Researcher: The target is the hydrogenase maturation factor HypA from Lolliginicoccus, and the binder is a nanobody. Each chain is numbered sequentially.
Target sequence: MHELAITESIVDAVCEHAAGRRVRSVQVEIGALCAVVPDAMHFCFDLATAGTIADGAALDLDIITARARCKACDREFVLVDMILLCDCGSADVDVITGREMCIKSMKVG
Starting nanobody: QVQLVESGGGSVQAGGSLRLSCAASGKTSSIGAMGWFRQAPGKEREGVAALILLDGSTYYADSVKGRFTVSLDNAKNTVYLQMNSLKPEDTALYYCAARRYSDYNTRYSSEDRYWGQGTQVTVSA

Structure prediction before any mutation:
């Protein structure tokens, strides 16, 4: 997913929720499997907020660790390097965390 | 501290081209992204384009996509904005902006941005 498109969606939602109030900060959870680049997210947020009631708002990025469970051996493990493969050799895994893309909170006033 | 100096603004007829430059000086090793904003008289400031120094990725506002190109000369710490097919609606004061690099789980605010003083672009019909 492209960072500008992500930040534009976040800004649209935030401005709608603010209902005319100035937005001071936004906290966003992004799963590690979304593979966003923090510098890109922050500058794209600057681009997307310019001229809106969210202009100048702080952006707090929380990157959520990717975790999976193997269906073959039932082990839970951290996904490093985004490879969906269990140490037992099975690729039959369920992703538990790491695909989040949500606004956790926002501050207005 | 980072200082940004824009140049290359001017007047041009619709359909013409201009190239803006933004030279960065000071603690330039701390810069993670650079980009362009603009503000027309009586209008809100808007984002135009960005370049991410780490991987060279570029981003454009829909209003300029396909017409403007942002690029970097690393050796000179200079970002360019090539503006083609200019329209009267592109008339604005253009500002260069830079942001310090960031890592995961860090708070960012407007105080982490540096601004140039702007360069005027005027496009006549």
């Amino acid at each position: 997913m492209h960072e500008l498109a992500i930040t534009e969606s976040i800004v649209d939602a935030v401005c709608e929720h603010a209902a005319g109030r100035r937005v001071r900060s936004v906290q966003v959870e992004i799963g590690a499997l979304c593979a966003v680049v923090p510098d890109a997210m922050h500058f794209c947020f600057d681009l997307a907020t310019a001229g809106t009631i969210a202009d100048g708002a702080a952006l707090d990025l929380d990157i959520i660790t990717a975790r999976a469970r193997c269906k073959a051996c039932d082990r839970e493990f951290v996904l490093v390097d985004m490879i969906l493969l269990c140490d037992c050799g099975s690729a039959d895994v369920d992703v538990i965390t790491g695909r989040e893309m949500c606004i956790k909170s926002m501050k207005v006033g | 501290q980072v200082q940004l100096v824009e140049s290359g603004g001017g007047s041009v007829q619709a359909g013409g081209s201009l190239r803006l430059s933004c030279a960065a000086s000071g603690k330039t090793s701390s810069i993670g992204a650079m980009g362009w904003f603009r503000q027309a008289p009586g209008k809100e400031r808007e984002g135009v384009a960005a370049l991410i120094l780490l991987d060279g990725s570029t981003y454009y506002a829909d209003s300029v996509k396909g017409r403007f190109t942002v690029s970097l000369d690393n050796a000179k710490n200079t970002v360019y904005l090539q503006m083609n097919s200019l329209k009267p609606e592109d008339t604005a004061l253009y500002y260069c902006a830079a942001r310090r690099y960031s890592d995961y789980n860090t708070r960012y605010s407007s105080e982490d941005r540096y601004w140039g003083q702007g360069t005027q672009v005027t496009v006549s019909a």
All the structures and outcomes discussed here come from computation; no assay has measured any of this binding. The first trial is Y108W, in CDR3. How does it fare?

Modeller: It is predicted to be highly damaging, so the working design stays as it was. Binder Tyr108 packs on target His42, and its backbone pairs with that of target Leu59. With Trp108 the model finds no reliable placement for the nanobody. The larger ring system may not fit here.

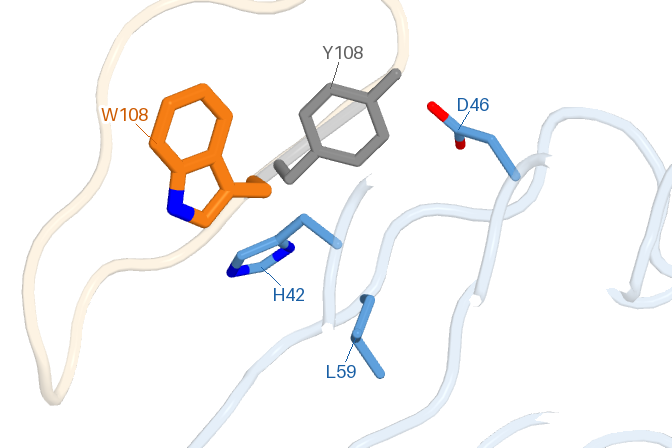
Y108W, with the old side chain in gray, the new one in orange and target residues His42, Asp46 and Leu59 in blue. In every panel, a dashed line is a polar contact in that particular model; the description keeps to bonds found in a majority of the models.

Researcher: Next is I52Y, in CDR2. What happens?

Modeller: The modelled interface deteriorates badly, and the swap is dropped. Ile52 sits against target Asp39 and Ala40, a contact that suits a compact, greasy side chain. The Tyr52 variant has no dependable pose, perhaps because the longer ring needs more room than Ile does.

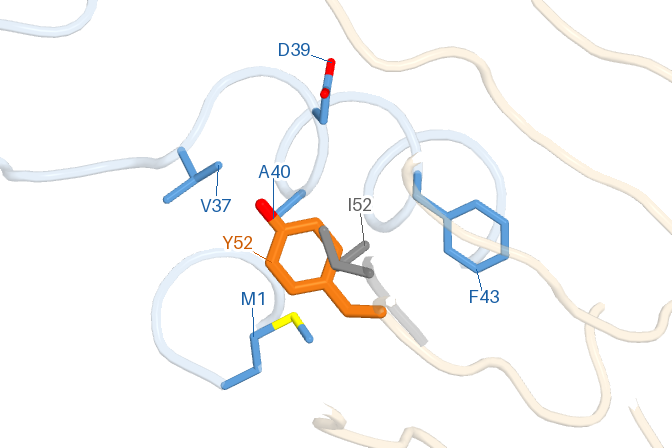
I52Y, shown with target residues Met1, Val37, Asp39, Ala40 and Phe43.

Researcher: And A50I, also in CDR2?

Modeller: A large predicted loss; the working design is unchanged. The small Ala50 lies against target Phe43 and Leu47. Ile is greasy too, so polarity is not the obvious problem. Its extra bulk may be, though the variant's own pose is too uncertain to show how.

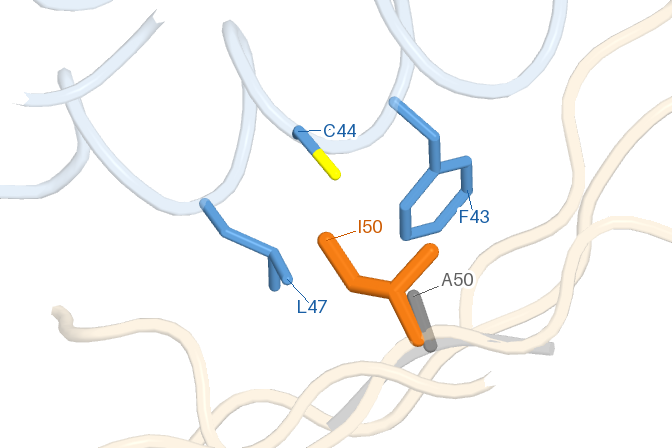
A50I, laid onto the earlier design's pose, with target residues Phe43, Cys44 and Leu47.

Researcher: The following trial pairs I52F in CDR2 with S102T in CDR3. Does the pair help?

Modeller: No, it is far inferior by the score and is not kept. Ile52 packs on target Asp39 and Ala40, while Ser102 hydrogen-bonds to target Asp39 through both backbone and side chain. Neither contact can be traced in the variant, whose placement is unreliable. Phe52 is again a larger ring than Ile, which may contribute, but the trial doesn't separate the two swaps.

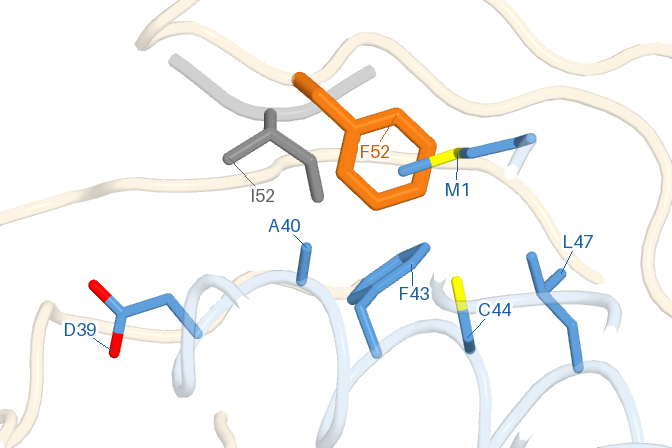
I52F, shown with target residues Met1, Asp39, Ala40, Phe43, Cys44 and Leu47.

Researcher: Now two CDR3 swaps together, R99K and N105V. What do the predictions say?

Modeller: Together they are predicted to impair binding severely, so neither is carried forward. Arg99 packs on target His42 and Phe43 and forms a salt bridge with target Asp46. Asn105 pairs backbone to backbone with target Leu61, and its side chain hydrogen-bonds to the backbone of target Ile63. The variant gives no trustworthy pose. Val cannot make that side-chain hydrogen bond, which may matter, but the blame can't be divided.

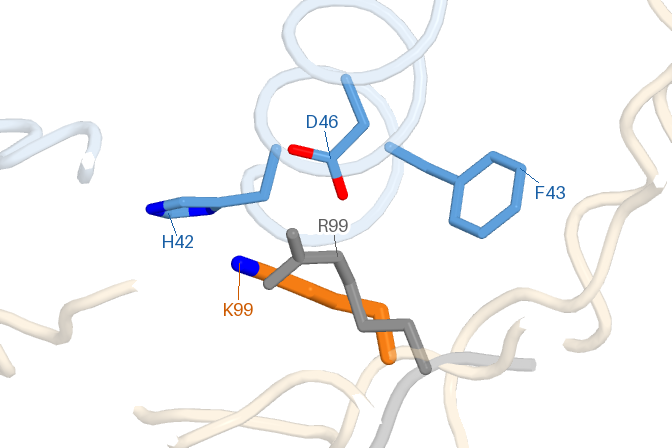
R99K, shown with target residues His42, Phe43 and Asp46.

Researcher: What about G35M, in CDR1?

Modeller: It is predicted to be strongly damaging, and Gly35 stays. This glycine makes only slight contact with target Phe43. Met35 leaves the model without a confident placement. A long side chain may simply not fit where there was none.

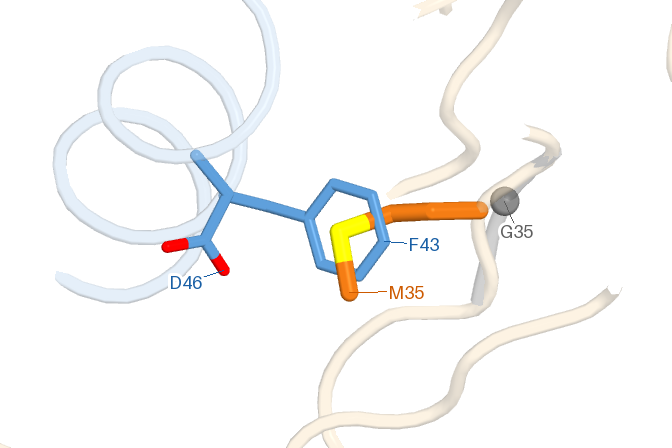
G35M, laid onto the earlier design's pose, with target residues Phe43 and Asp46.

Researcher: Y104E, in CDR3, comes next. How does that one turn out?

Modeller: This swap is predicted to be advantageous, a plain gain, and Glu104 joins the working design. Tyr104 packs on target Pro38 and Ile63; Glu104 keeps only the Ile63 contact. Nearby, binder Arg107 no longer packs on target Ala58. The contacts thin out, so they don't explain the gain.

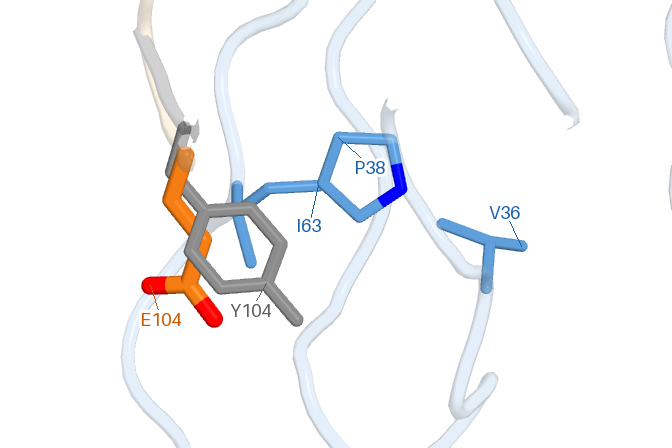
Y104E, shown with target residues Val36, Pro38 and Ile63.

Researcher: With Glu104 in place, the next trial combines D55W in CDR2 and D103E in CDR3. What is the result?

Modeller: A large predicted loss, and both swaps are dropped. Binder Asp55 lies at the edge of target Val37, and Asp103 at the edge of target Pro38, so little contact was at stake. The variant still has no reliable pose. Trp55 is the more drastic change in size, but its share of the loss isn't isolated.

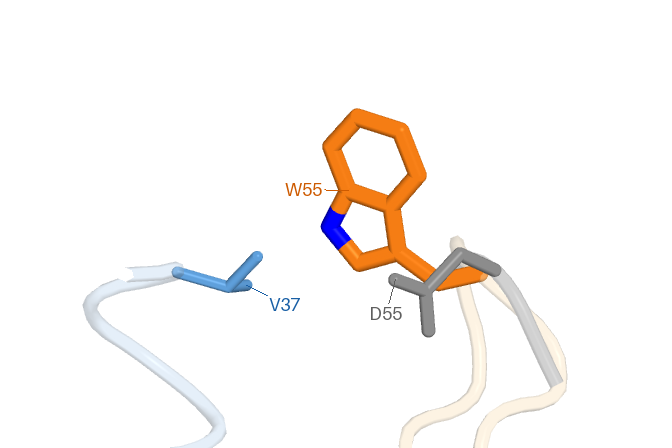
D55W, shown with target residue Val37.

Researcher: Then S102A and Y108R, both in CDR3, are tried together. Better or worse?

Modeller: The modelled interface improves plainly, and both swaps are carried forward. Ala102 gives up the side-chain hydrogen bonds to target Asp39 but keeps the backbone one, and now packs on target Pro38. Arg108 does what Tyr108 did, packing on target His42 and pairing its backbone with target Leu59. Binder Thr106 gains backbone pairing with target Leu61, while Arg99 loses its packing on His42. Which swap brings the gain is unknown.

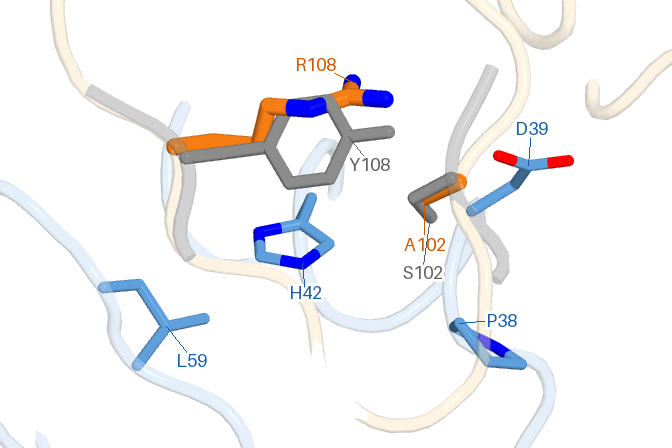
Y108R and S102A, shown with target residues Pro38, Asp39, His42 and Leu59.

Researcher: How about G32A in CDR1 with A97G in CDR3?

Modeller: The pair is far inferior by the score, so the working design stands. Ala32 now packs on target Asp39, which Gly32 only grazed, and Gly97 remains at the fringe of target Phe43. Elsewhere, binder Ile52 loses Asp39, Ala102 loses Pro38 and Glu104 loses Ile63. Yet Arg45, Ala50 and Arg99 of the binder each gain a contact, so the tally doesn't account for so large a drop.

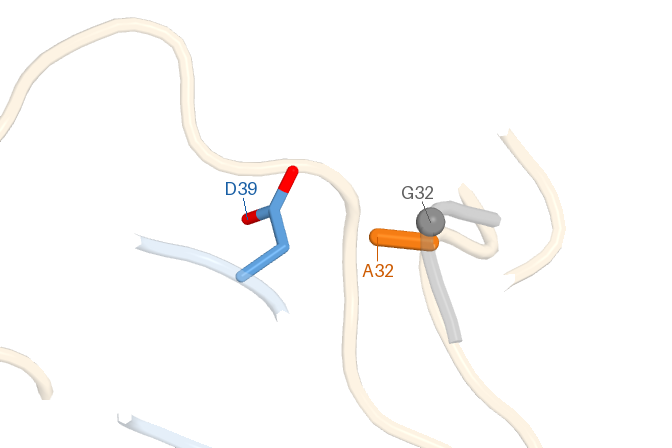
G32A, shown with target residue Asp39.

Researcher: And E111D, in CDR3?

Modeller: It is predicted to be tolerated, with the score about level, and the working design keeps Glu111. Neither Glu111 nor Asp111 holds a steady contact with the target. Both are negatively charged and similar in size, so a small effect is unsurprising.

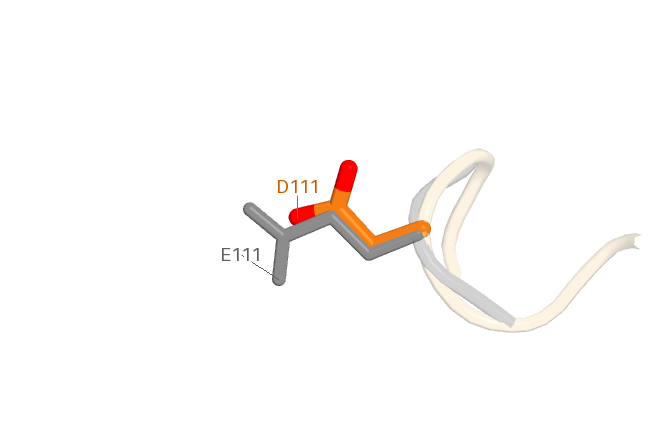
E111D, with no target residue close enough to be drawn.

Researcher: Next, A102R and S109Y, again both in CDR3. What changes?

Modeller: Binding is predicted to suffer heavily, and neither swap is kept. Arg102 loses both the packing on target Pro38 and the backbone hydrogen bond to target Asp39. Ser109 packs on target Ala58; Tyr109 instead packs on Asp39 and His42 and hydrogen-bonds to Asp39. Binder Glu104, Asn105 and Thr106 also lose contacts. The new tyrosine contacts apparently don't compensate, though the two swaps can't be judged separately.

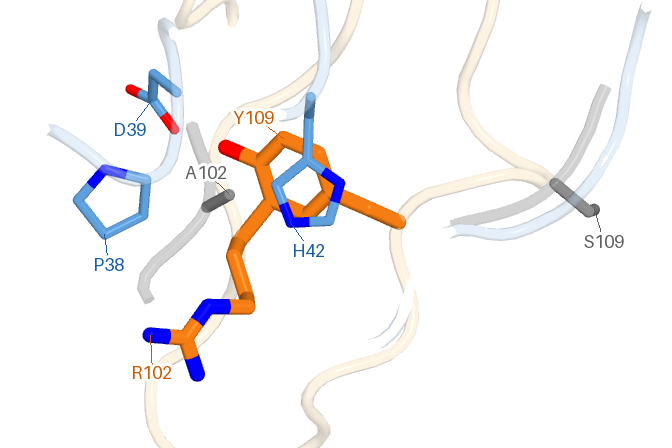
S109Y and A102R, with the old binder laid onto the new pose and target residues Pro38, Asp39 and His42.

Researcher: G35S returns to CDR1. Does a smaller side chain behave differently there?

Modeller: No, the predicted loss is again large, and Gly35 remains. Its slight contact with target Phe43 gives way to a variant without a confident pose. Ser is small, so this position may leave almost no room for any side chain.

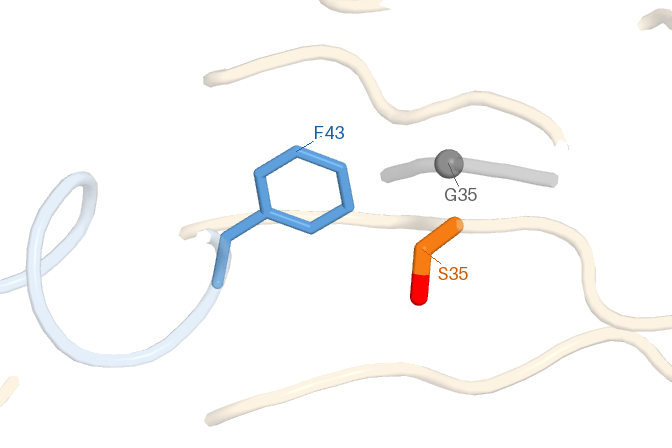
G35S, shown with target residue Phe43.

Researcher: What of G32D, also in CDR1?

Modeller: It is predicted to be very damaging and is not adopted. Gly32 lies close to target Asp39 with little real contact, and with Asp32 the placement becomes unreliable. Two negative charges near each other may repel.

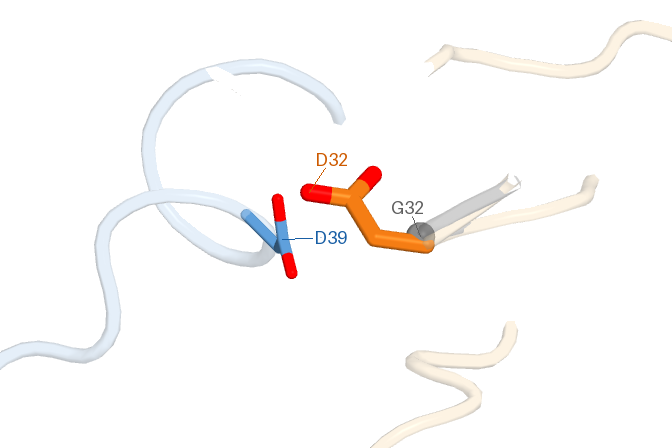
G32D, laid onto the earlier design's pose, with target residue Asp39.

Researcher: A102M and S109V revisit two CDR3 positions. How do they do?

Modeller: They bring a plain predicted loss, and the working design is unchanged. Met102 keeps the backbone hydrogen bond to target Asp39 but packs on His42 instead of Pro38. Val109 loses Ser109's contact with target Ala58. Around them, Thr106 loses its backbone pairing with Leu61, Arg107 its packing on Asp60 and Ser110 its packing on Gly56. That loosening fits the result, without showing which swap causes it.

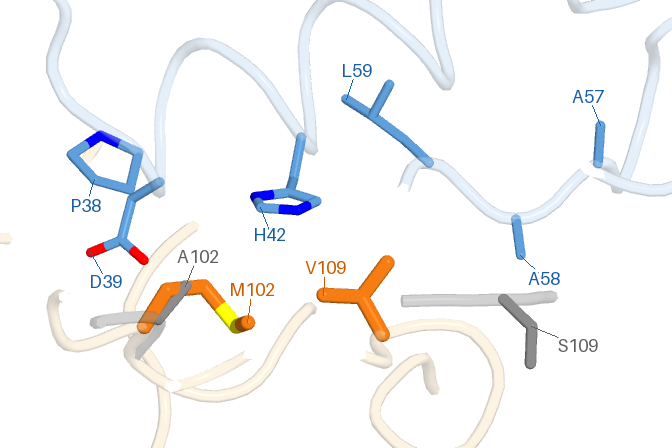
A102M and S109V, shown with target residues Pro38, Asp39, His42, Ala57, Ala58 and Leu59.

Researcher: Now Y59W in CDR2 with N105Q in CDR3. What is predicted?

Modeller: Severe damage, so both are dropped. Tyr59 packs on a cluster of target residues, including Leu4, Ala40 and Cys44, and hydrogen-bonds to target Glu3. Asn105's side chain hydrogen-bonds to the backbone of target Ile63. None of this can be followed in the variant, which lacks a dependable pose. Both new side chains are larger, which may be the trouble, but neither is tested alone.

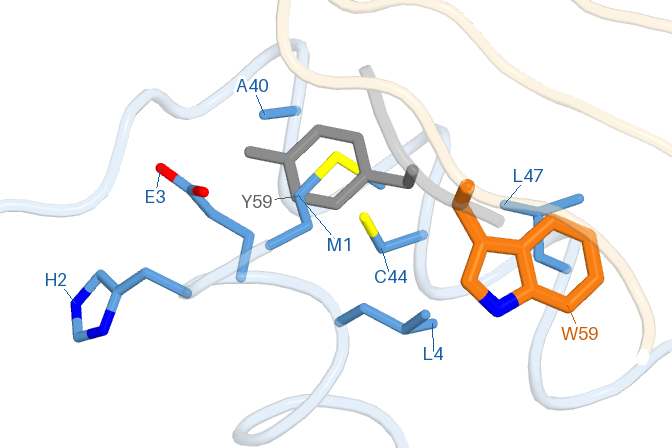
Y59W, shown with target residues Met1, His2, Glu3, Leu4, Ala40, Cys44 and Leu47.

Researcher: And A98W, in CDR3?

Modeller: The modelled interface deteriorates greatly, and Ala98 stays. Ala98 touches target Phe43 only lightly, and Trp98 yields no reliable placement. So large a side chain probably cannot be accommodated here.

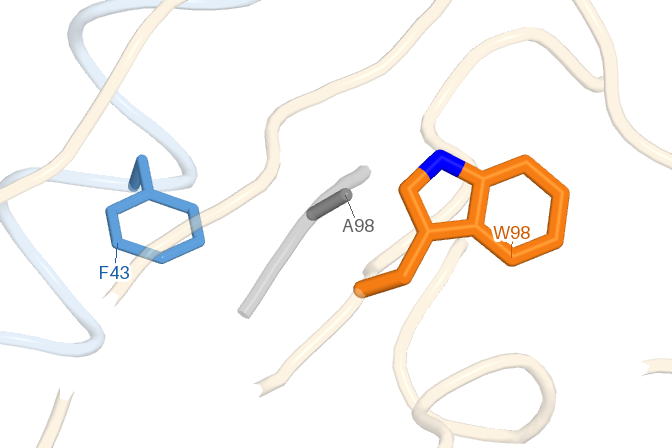
A98W, shown with target residue Phe43.

Researcher: Then Y101R, in CDR3. Where does that leave the design?

Modeller: Ahead: the swap is predicted to improve binding plainly, and Arg101 is carried forward. Like Tyr101, it only skims target Asp39. Binder Arg99 regains packing on His42, but Glu104 and Asn105 lose their contacts with Ile63, and Thr106 loses its backbone pairing with Leu61. The contacts alone don't explain the gain; a positive charge near Asp39 may help.

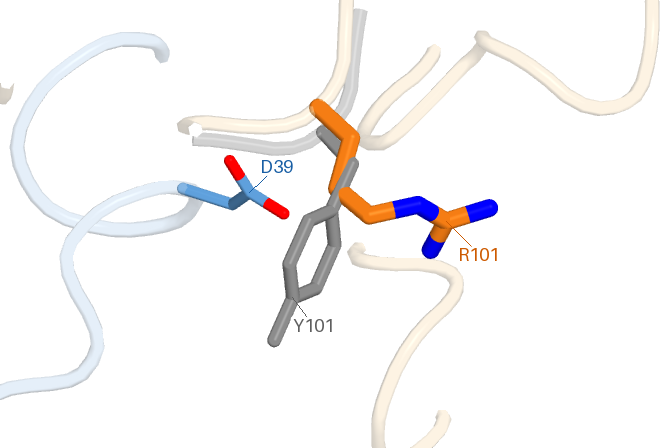
Y101R, shown with target residue Asp39.

Researcher: Which design is the overall best?

Modeller: The one carrying Y104E, S102A, Y108R and Y101R, predicted to be far superior to the start, with a confident modelled interface.
Final nanobody: QVQLVESGGGSVQAGGSLRLSCAASGKTSSIGAMGWFRQAPGKEREGVAALILLDGSTYYADSVKGRFTVSLDNAKNTVYLQMNSLKPEDTALYYCAARRRADENTRRSSEDRYWGQGTQVTVSA

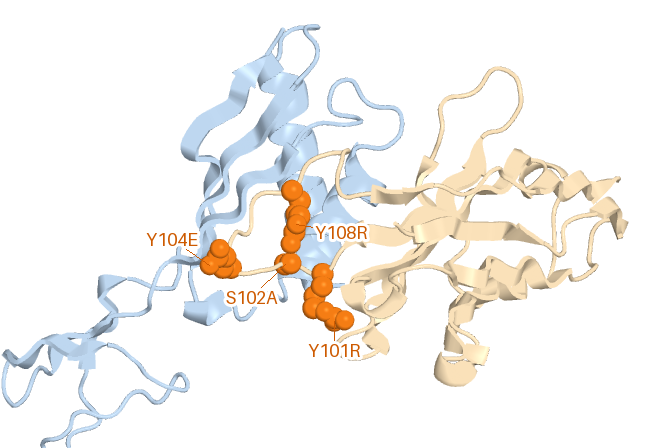
The whole final complex, with the target in pale blue, the binder in pale orange and the side chains that differ from the start as orange spheres.

Researcher: So what does this target want from a binder?

Modeller: The predictions favor a close fit around target Phe43, with Phe37 and the small Ala33, Ala50 and Ala97 of the binder packed against it. Bulk is best avoided at 50 and 98, and Gly35 is best left alone, since even Ser fails there. Position 52 favors Ile over larger rings, although Phe was tried only alongside another swap. Gly32 also looks worth keeping: Asp fails alone, and Ala fails in a pair.

Charge matters too. In the final model, binder Arg99 and Arg113 form salt bridges with target Asp46, and Tyr59 hydrogen-bonds to target Glu3. Keeping Arg99 and Tyr59 is sensible, but their replacements were tested only in pairs. Arg is favored at 101, and Glu at 104, for reasons the contacts leave open.

Along the target strand, the backbone of residue 108 pairs with Leu59. Arg suits that position in combination with Ala102, whereas Trp fails. Ala is the favored choice at 102, with Ser109 beside it, but the larger side chains tried at 102 always came with a second swap, so that preference remains tentative.